# Minibinder edits against a bacterial DUF4136 domain-containing protein

Target sequence: MKNALPIVFFSASILLAGCGPSTRLVSSWNPKENVAKSYDKLAVAVLFPSISNRMITEEALTESLKSNNIKAVQTFDTFPLAGKAKEILSIAKKPEELKEKVKQKVIENKIDALMIVTLFDKKTEQRYVEGSGFTLGGTGFYGNGYYGNTYYGNLSPSYPGGSYYDYYTYSAYTISKPGYYVEDVIYYAECNLYDIASEKLIWTGQTKTVNLSSIEKEAAKFATIIANTLIEKNILIP

Starting minibinder: MSESESKKIEFVKYLIKKKDPVKDYEDFYEKYKKKLKAFIQEYGDYSDEEIYEKAKELYELYKKLKNR

Modelled complex:
Amino acid sequence: MKNALPIVFFSASILLAGCGPSTRLVSSWNPKENVAKSYDKLAVAVLFPSISNRMITEEALTESLKSNNIKAVQTFDTFPLAGKAKEILSIAKKPEELKEKVKQKVIENKIDALMIVTLFDKKTEQRYVEGSGFTLGGTGFYGNGYYGNTYYGNLSPSYPGGSYYDYYTYSAYTISKPGYYVEDVIYYAECNLYDIASEKLIWTGQTKTVNLSSIEKEAAKFATIIANTLIEKNILIP
Amino acid sequence: MSESESKKIEFVKYLIKKKDPVKDYEDFYEKYKKKLKAFIQEYGDYSDEEIYEKAKELYELYKKLKNR
């Protein structure tokens, strides 16, 4: 009896939030063997074409993580592809060099967790869970729902998965391609969290932003959603 | 307006929104050194000395836009 009231109230709140906010979490995933972990240095790399938007979003993410006592740092000034068009084009043409540079930066900065955020267009927004009856390349959407739904999410069906340096390189190629764009009305971001020692993806989440009117306000909402979800889902502990 | 000039304005507006007091160029440069370096290196591989000189253009834009 007591436990039924909180569940009903929570479900109603989710429905209202889904109708109201300009930025919301649309799907997320973590491994079945989820073990909460504390990190000494979690680096945040926001791979956006605009360096200013990278700085704003990394600042928002690290502030939200720090307010939850997570030791987080920005990377706009230390990691390759600091939102720079020339660097992106140069490095993205040499993918193995970028992978090695990312690994080197992780070691040099003593990073033990890496959060990678990338902006993607709606052509790559589809994600599939094999057990849902949904196939790669279909017209479906992210996973089997939101909040607690479990699936492995990627930016495209052709992305093989792998380690943080593979995803970093894939994301850099995605934002550096000729003709890359972000729609004016709807924006999707994918946030991947990697454990450096094991090279495993330990959480992924995808957000949808409708009618981006202020990057500062939407970055703050995004950061709050990500940080709270990671704590509530017991992915990260102080 | 070129894409390069549009990105300079976007970046400078971001710095203005931080609402830090800024007395002169040296103060601007020291407060925003990491951000200035990251932005300017988007357009080339520059030494710290070259970055310092190139940031003066951004400081002039900063003063111009802050006074609007």

All structures and binding effects described here are computed predictions, not experimental measurements.

## Binder helix 2 and the adjoining loop

Q: Is the binder edit p.Glu42Met predicted to disrupt binding to the target?

A: Yes, predicted binding is weaker than for the starting design, which remains the baseline. In helix 2, binder Glu42 rests against target Lys84. Methionine keeps that contact and adds target Ile51, but binder Lys34 loses its contact with target Phe76. A new hydrophobic contact evidently does not guarantee a net gain.

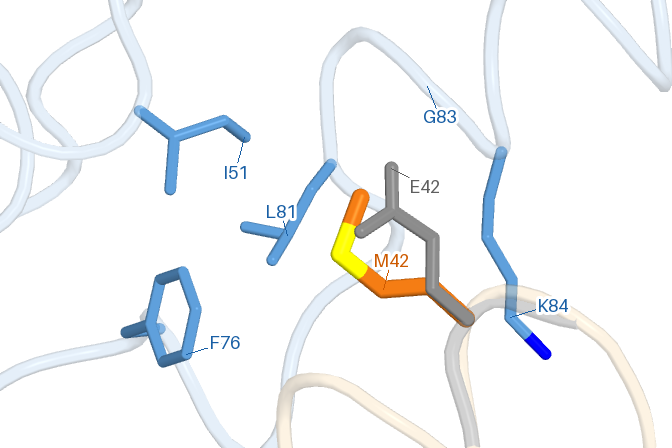
The p.Glu42Met site, with the old side chain in gray, the new one in orange, and target residues including Ile51, Phe76 and Lys84 in blue. These views use one predicted model apiece and draw its polar contacts as dashes; the text counts only contacts that most of the models share.

Q: If p.Gly44Asp is made, does modelled binding suffer?

A: Yes, it suffers badly. Binder Gly44 sits in a loop and only grazes target Lys86, yet with aspartate the binder has no reliable placement. The loop may need a backbone shape that glycine adopts more easily.

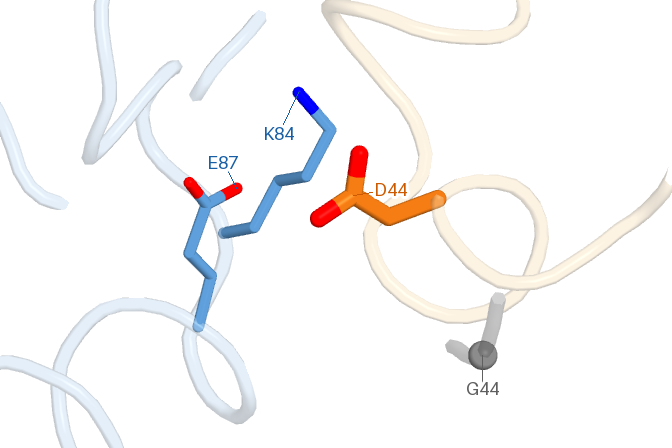
The p.Gly44Asp candidate laid onto the baseline pose, with target Lys84 and Glu87.

Q: Up, down, or flat: predicted binding after p.Ala38Tyr?

A: Far down. Binder Ala38, in helix 2, lies against target Phe76, and the tyrosine candidate yields no convincing complex. A space that suits a methyl group probably cannot take an aromatic ring.

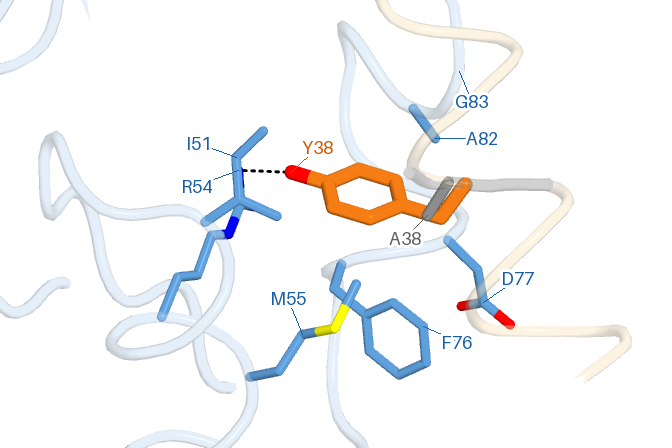
The p.Ala38Tyr site, with target Ile51, Met55, Phe76 and their neighbours.

Q: Is the p.Tyr43Ala candidate expected to bind more tightly than the baseline?

A: Yes, more tightly in the model, and it becomes the baseline. Neither tyrosine nor alanine at this helix 2 position holds a lasting contact with the target, and binder Glu10 loses its hydrogen bond to target Ser50. The contacts do not explain the gain.

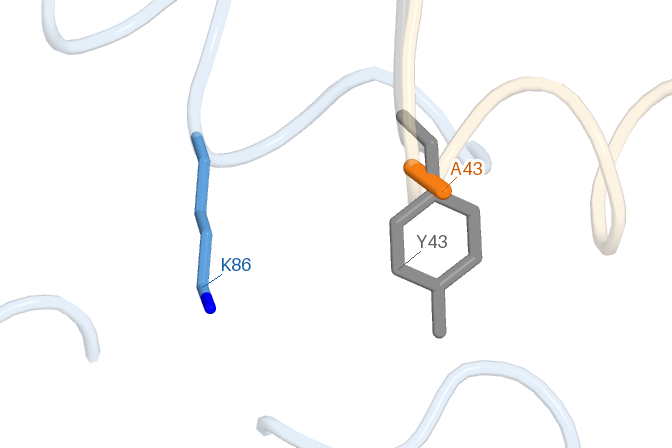
The p.Tyr43Ala site, with target Lys86.

## The contact faces of both binder helices

Q: Does p.Glu10His hurt or help predicted binding?

A: It hurts greatly. Binder Glu10, in helix 1, brushes target Ser50, Ser52 and Asn53, while the histidine candidate cannot be placed with confidence. Such light contacts offer little explanation for so large a drop.

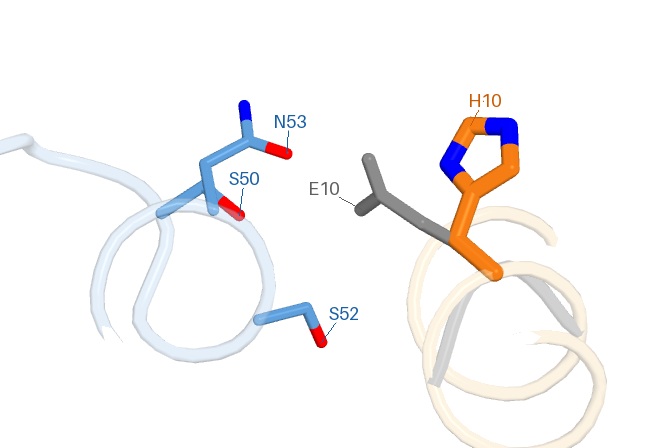
The p.Glu10His candidate laid onto the baseline pose, with target Ser50, Ser52 and Asn53.

Q: Would p.Lys35Phe/p.Ala38Thr/p.Asp45Arg disrupt binding in the model?

A: Yes, severely. In the baseline, binder Lys35 lies against target Met55 and Phe76, binder Ala38 touches target Ile51 and Phe76, and the binder's loop residue Asp45 forms a salt bridge with target Lys84. The candidate has no dependable pose. Threonine may crowd the site and arginine may repel the target lysine, but the edits cannot be judged separately.

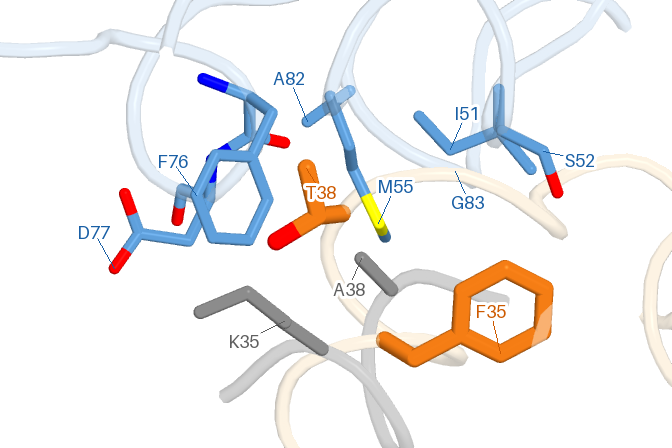
The p.Lys35Phe/p.Ala38Thr edits laid onto the baseline pose, with target residues including Ile51, Met55 and Phe76.

Q: If p.Ala38Gln is made, is binding expected to suffer?

A: Yes, heavily. Binder Ala38 fits against target Ile51 and Phe76, and glutamine leaves the complex uncertain. A flexible polar side chain thus fares poorly, as the aromatic one does, which suggests that size is the constraint.

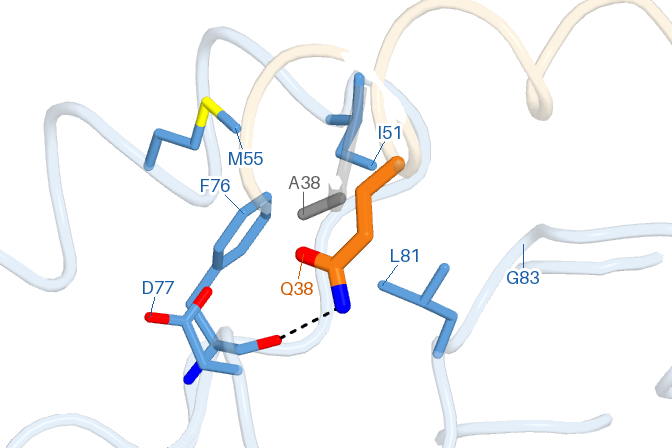
The p.Ala38Gln site, with target residues including Ile51, Phe76 and Gly83.

Q: Up, down, or flat: computed binding after p.Lys18Glu?

A: Sharply down. Binder Lys18, in helix 1, forms a salt bridge with target Glu59. The edit puts a negative charge beside that same carboxylate, so attraction probably gives way to repulsion.

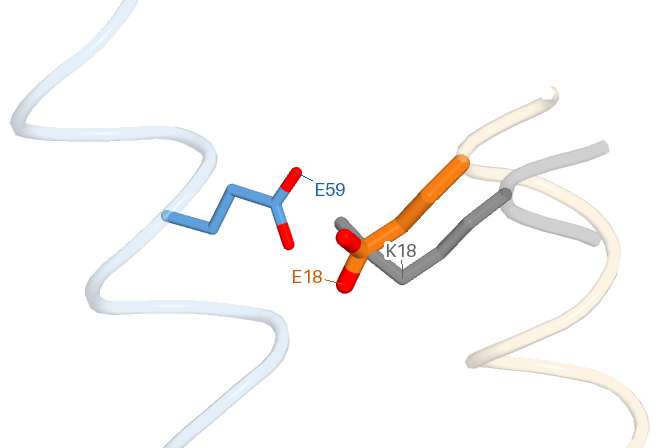
The p.Lys18Glu site, with target Glu59.

Q: Is the p.Lys35Tyr/p.Glu42Ser/p.Asp45Ser candidate predicted to bind more tightly than the baseline?

A: Yes, and all three edits join p.Tyr43Ala in the new baseline. Binder Tyr35 takes over the lysine's contacts with target Met55 and Phe76, a nonpolar surface that plausibly suits a ring. Binder Ser42 keeps the glutamate's contact with target Ile51 and its backbone-to-backbone hydrogen bond with target Gly83, and now also nestles against that glycine.

Binder Ser45 gives up the salt bridge to target Lys84 and only skims target Lys86. The bridge from binder Lys34 to target Asp77 also goes. Better packing may outweigh these lost charge pairs, though no single edit can take the credit.

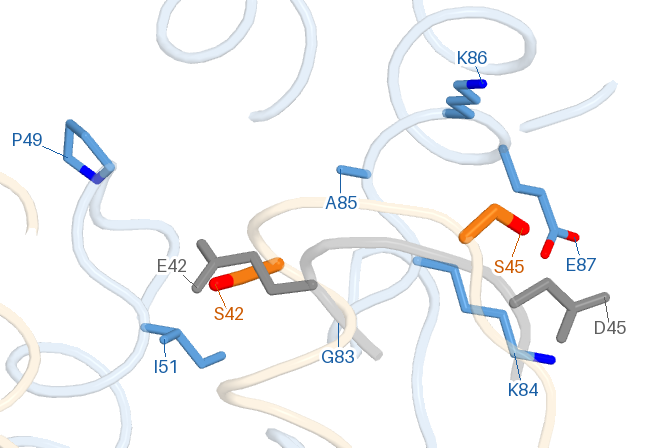
The p.Glu42Ser/p.Asp45Ser sites, with target residues including Ile51, Gly83, Lys84 and Lys86.

## Along binder helix 1

Q: Does p.Lys17Glu hurt or help modelled binding?

A: Neither, and the baseline stays. Binder Lys17 forms a salt bridge with target Glu216, whereas glutamate finds no steady partner. This bridge appears dispensable, perhaps because water competes well for both charges.

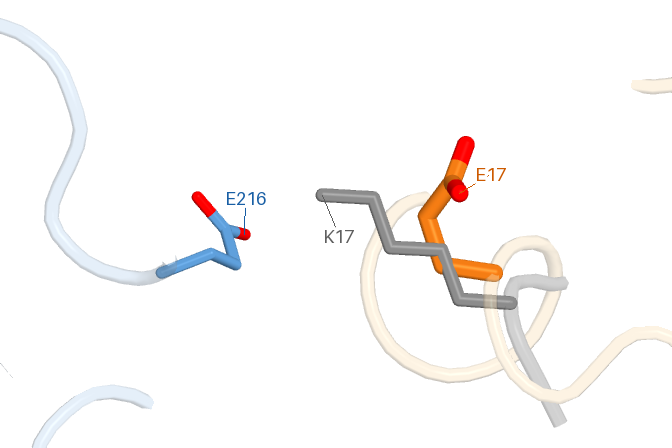
The p.Lys17Glu site, with target Glu216.

Q: Is p.Lys7Phe/p.Phe11Tyr/p.Lys17Tyr expected to disrupt binding?

A: Yes, predicted binding falls steeply. In the baseline, binder Lys7 grazes target Ser52, binder Phe11 rests on target Met55, and binder Lys17 pairs with target Glu216. With the edits, no trustworthy pose emerges. Added bulk or a poorly accommodated hydroxyl could be responsible, but the cause is not isolated.

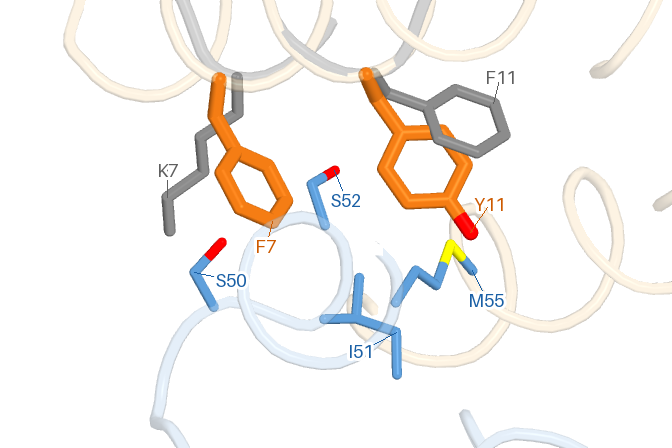
The p.Lys7Phe/p.Phe11Tyr edits laid onto the baseline pose, with target Ser50, Ile51, Ser52 and Met55.

Q: If p.Lys18Glu is made on the current baseline, does predicted binding suffer?

A: Yes, it suffers. The salt bridge from binder Lys18 to target Glu59 disappears, and the glutamate makes no stable contact. A new backbone-to-backbone hydrogen bond between binder Gln41 and target Lys84 does not make up the difference. Losses on two baselines suggest that this charge pair matters more than the one at binder position 17.

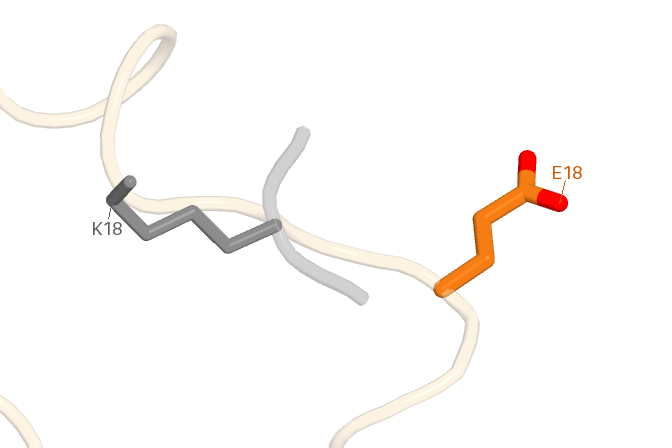
The p.Lys18Glu site, with the baseline laid onto the new pose and no target residue near enough to draw.

Q: Up, down, or flat: modelled binding after p.Glu10His on the current baseline?

A: Up, and the edit is carried forward. Binder Glu10 only brushes target Asn53, while histidine hydrogen-bonds to it and lies against target Ser52. Binder Ala38 loses its contact with target Ile51.

A ring that can both pack and hydrogen-bond seems suited to this polar patch, but only in context. The same edit fares very poorly before p.Lys35Tyr/p.Glu42Ser/p.Asp45Ser, so those edits may alter how helix 1 meets the target.

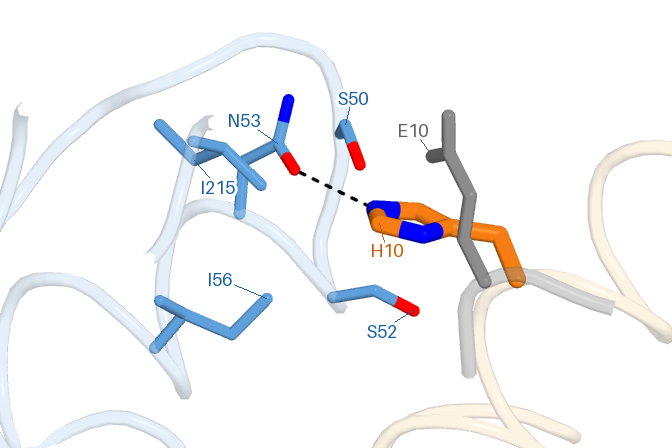
The p.Glu10His site, with target residues including Ser50, Ser52 and Asn53.

Q: Does the p.Tyr14Gly candidate bind more tightly than the baseline in the model?

A: No, it is predicted to bind far less tightly. Binder Tyr14 spans target Met55, Ile56 and Glu59 and hydrogen-bonds to that glutamate. With glycine, the binder has no credible placement. Removing the side chain probably takes away an anchor, and glycine may also loosen the helix.

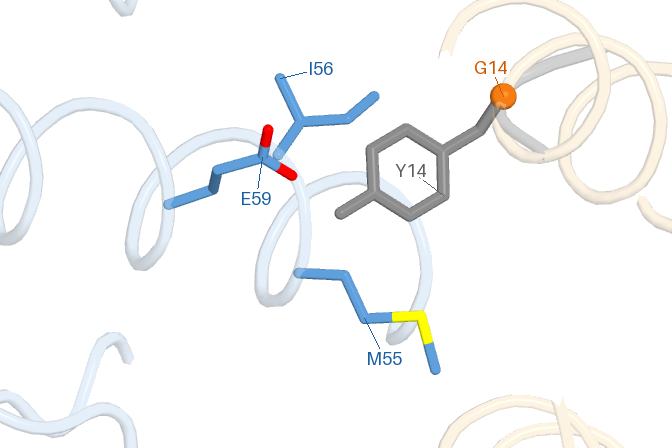
The p.Tyr14Gly candidate laid onto the baseline pose, with target Met55, Ile56 and Glu59.

Q: Does p.Tyr14His hurt or help computed binding?

A: It hurts. Binder His14 still touches target Ile56, but loses the tyrosine's contacts with target Met55 and Glu59, including the hydrogen bond. The smaller ring seems too short to cover the patch.

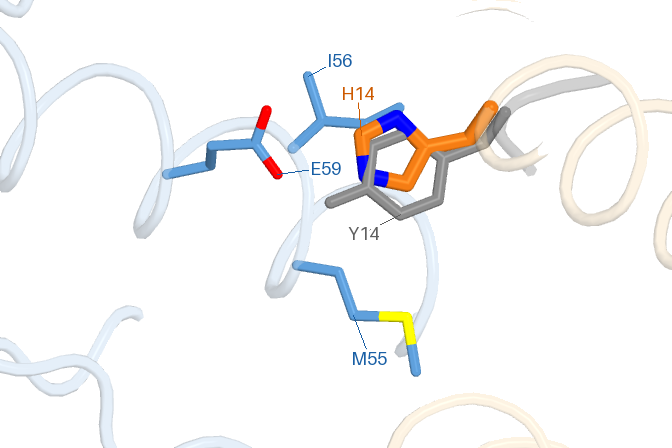
The p.Tyr14His site, with target Met55, Ile56 and Glu59.

## Around the target's Lys84 loop and Met55 helix

Q: Would p.Gln41Arg disrupt predicted binding?

A: No, it looks undisturbed, and the baseline is unchanged. Binder Gln41, in helix 2, leans on target Lys84, which arginine hardly reaches. That contact apparently contributes little.

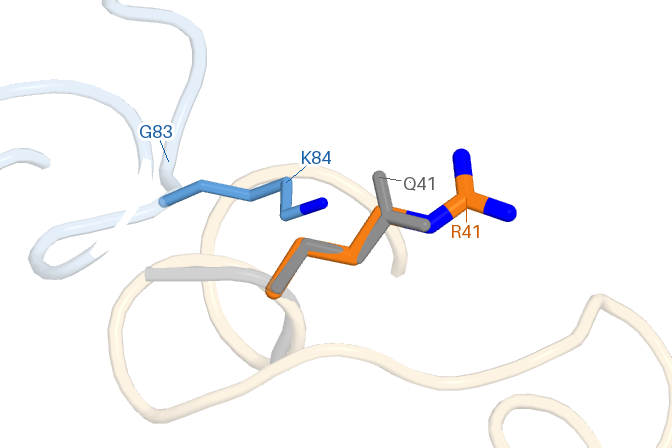
The p.Gln41Arg site, with target Gly83 and Lys84.

Q: If p.Phe11Leu/p.Tyr14Phe/p.Lys17Phe is made, is binding expected to suffer?

A: Yes, by a wide margin. Binder Leu11 only skims target Ser52 and Met55, where phenylalanine rests on the methionine. Binder Phe14 still touches target Ile56 and Glu59, but loses target Met55 and has no hydroxyl for the hydrogen bond. Binder Phe17 gives up the bridge to target Glu216, and binder His10 loses its hydrogen bond to target Asn53. The combined loss of packing and polar contacts probably explains the drop, though each edit's share is unknown.

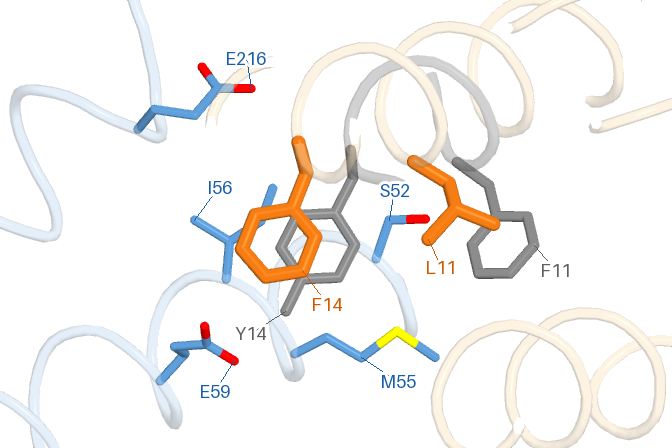
The p.Phe11Leu/p.Tyr14Phe sites, with target residues including Ser52, Met55, Ile56 and Glu59.

Q: Up, down, or flat: predicted binding after p.Ser42Asp?

A: Far down. Binder Ser42 touches target Ile51 and shares a backbone hydrogen bond with target Gly83. Aspartate instead lies against target Ser50 and Ile51, and hydrogen-bonds to target Ser50 and Ser52 and to the backbone of target Ile51 and Ser52. The pose shifts, and binder Gln41 gains a backbone hydrogen bond to target Lys84.

Charge alone is an unlikely cause, since earlier baselines carry glutamate here. The shorter carboxylate side chain may satisfy its new partners at the expense of the overall fit.

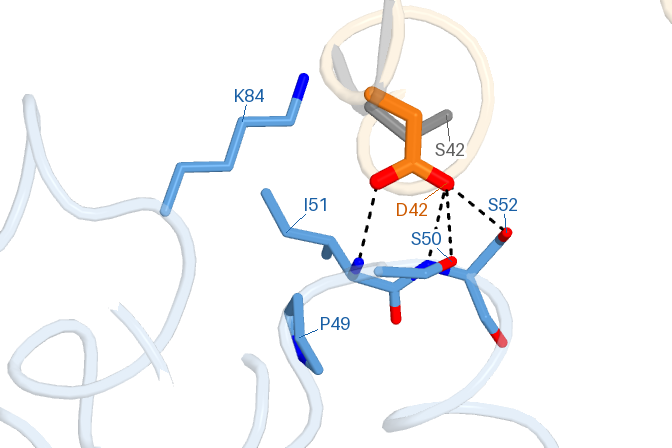
The p.Ser42Asp site, with the baseline laid onto the new pose and target residues including Ser50, Ile51 and Ser52.

## The whole interface

The best design carries p.Glu10His/p.Lys35Tyr/p.Glu42Ser/p.Tyr43Ala/p.Asp45Ser. It is predicted to bind far better than the starting design, and its interface is modelled with confidence.

Final sequence: MSESESKKIHFVKYLIKKKDPVKDYEDFYEKYKKYLKAFIQSAGSYSDEEIYEKAKELYELYKKLKNR

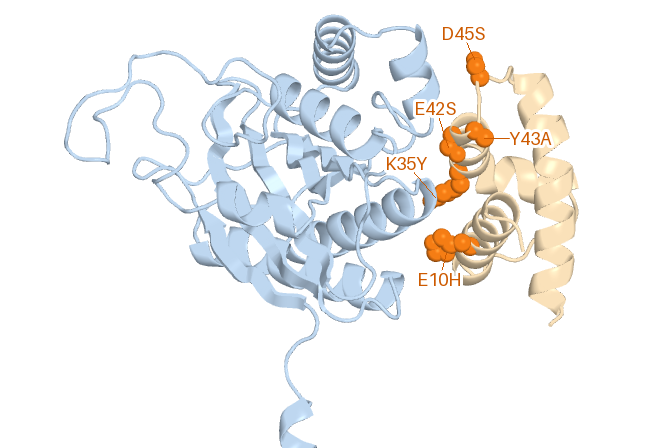
The final complex, with the target in pale blue, the binder in pale orange, and side chains that differ from the start as orange spheres.

On binder helix 1, the predictions favor tyrosine at 14 to cover target Met55 and Ile56 and hydrogen-bond to target Glu59, with a positive side chain at 18 facing that same glutamate. Binder Phe11 adds packing against target Met55, although no candidate tests it alone. Histidine at binder position 10 suits target Ser52 and Asn53, but helps only on the baseline already edited at 35, 42 and 45.

On binder helix 2, they favor a very small side chain at 38 against target Phe76, and alanine over tyrosine at 43. Binder Tyr35 and Ser42 are favored as a set with the loop's Ser45. Binder Phe39, against target Ile51, and binder Lys34, against target Phe76 and Asp77, also line the interface but are untested. Binder positions 17 and 41 each tolerate the single edit tried.

The predictions argue against enlarging binder Ala38, shrinking binder Tyr14, reversing the charge of binder Lys18, or placing methionine at 42 or aspartate at 42 or 44. Neither set of aromatic and hydrophobic edits along helix 1 is favored, and extra hydrogen bonds are a poor guide when they come with a shifted pose.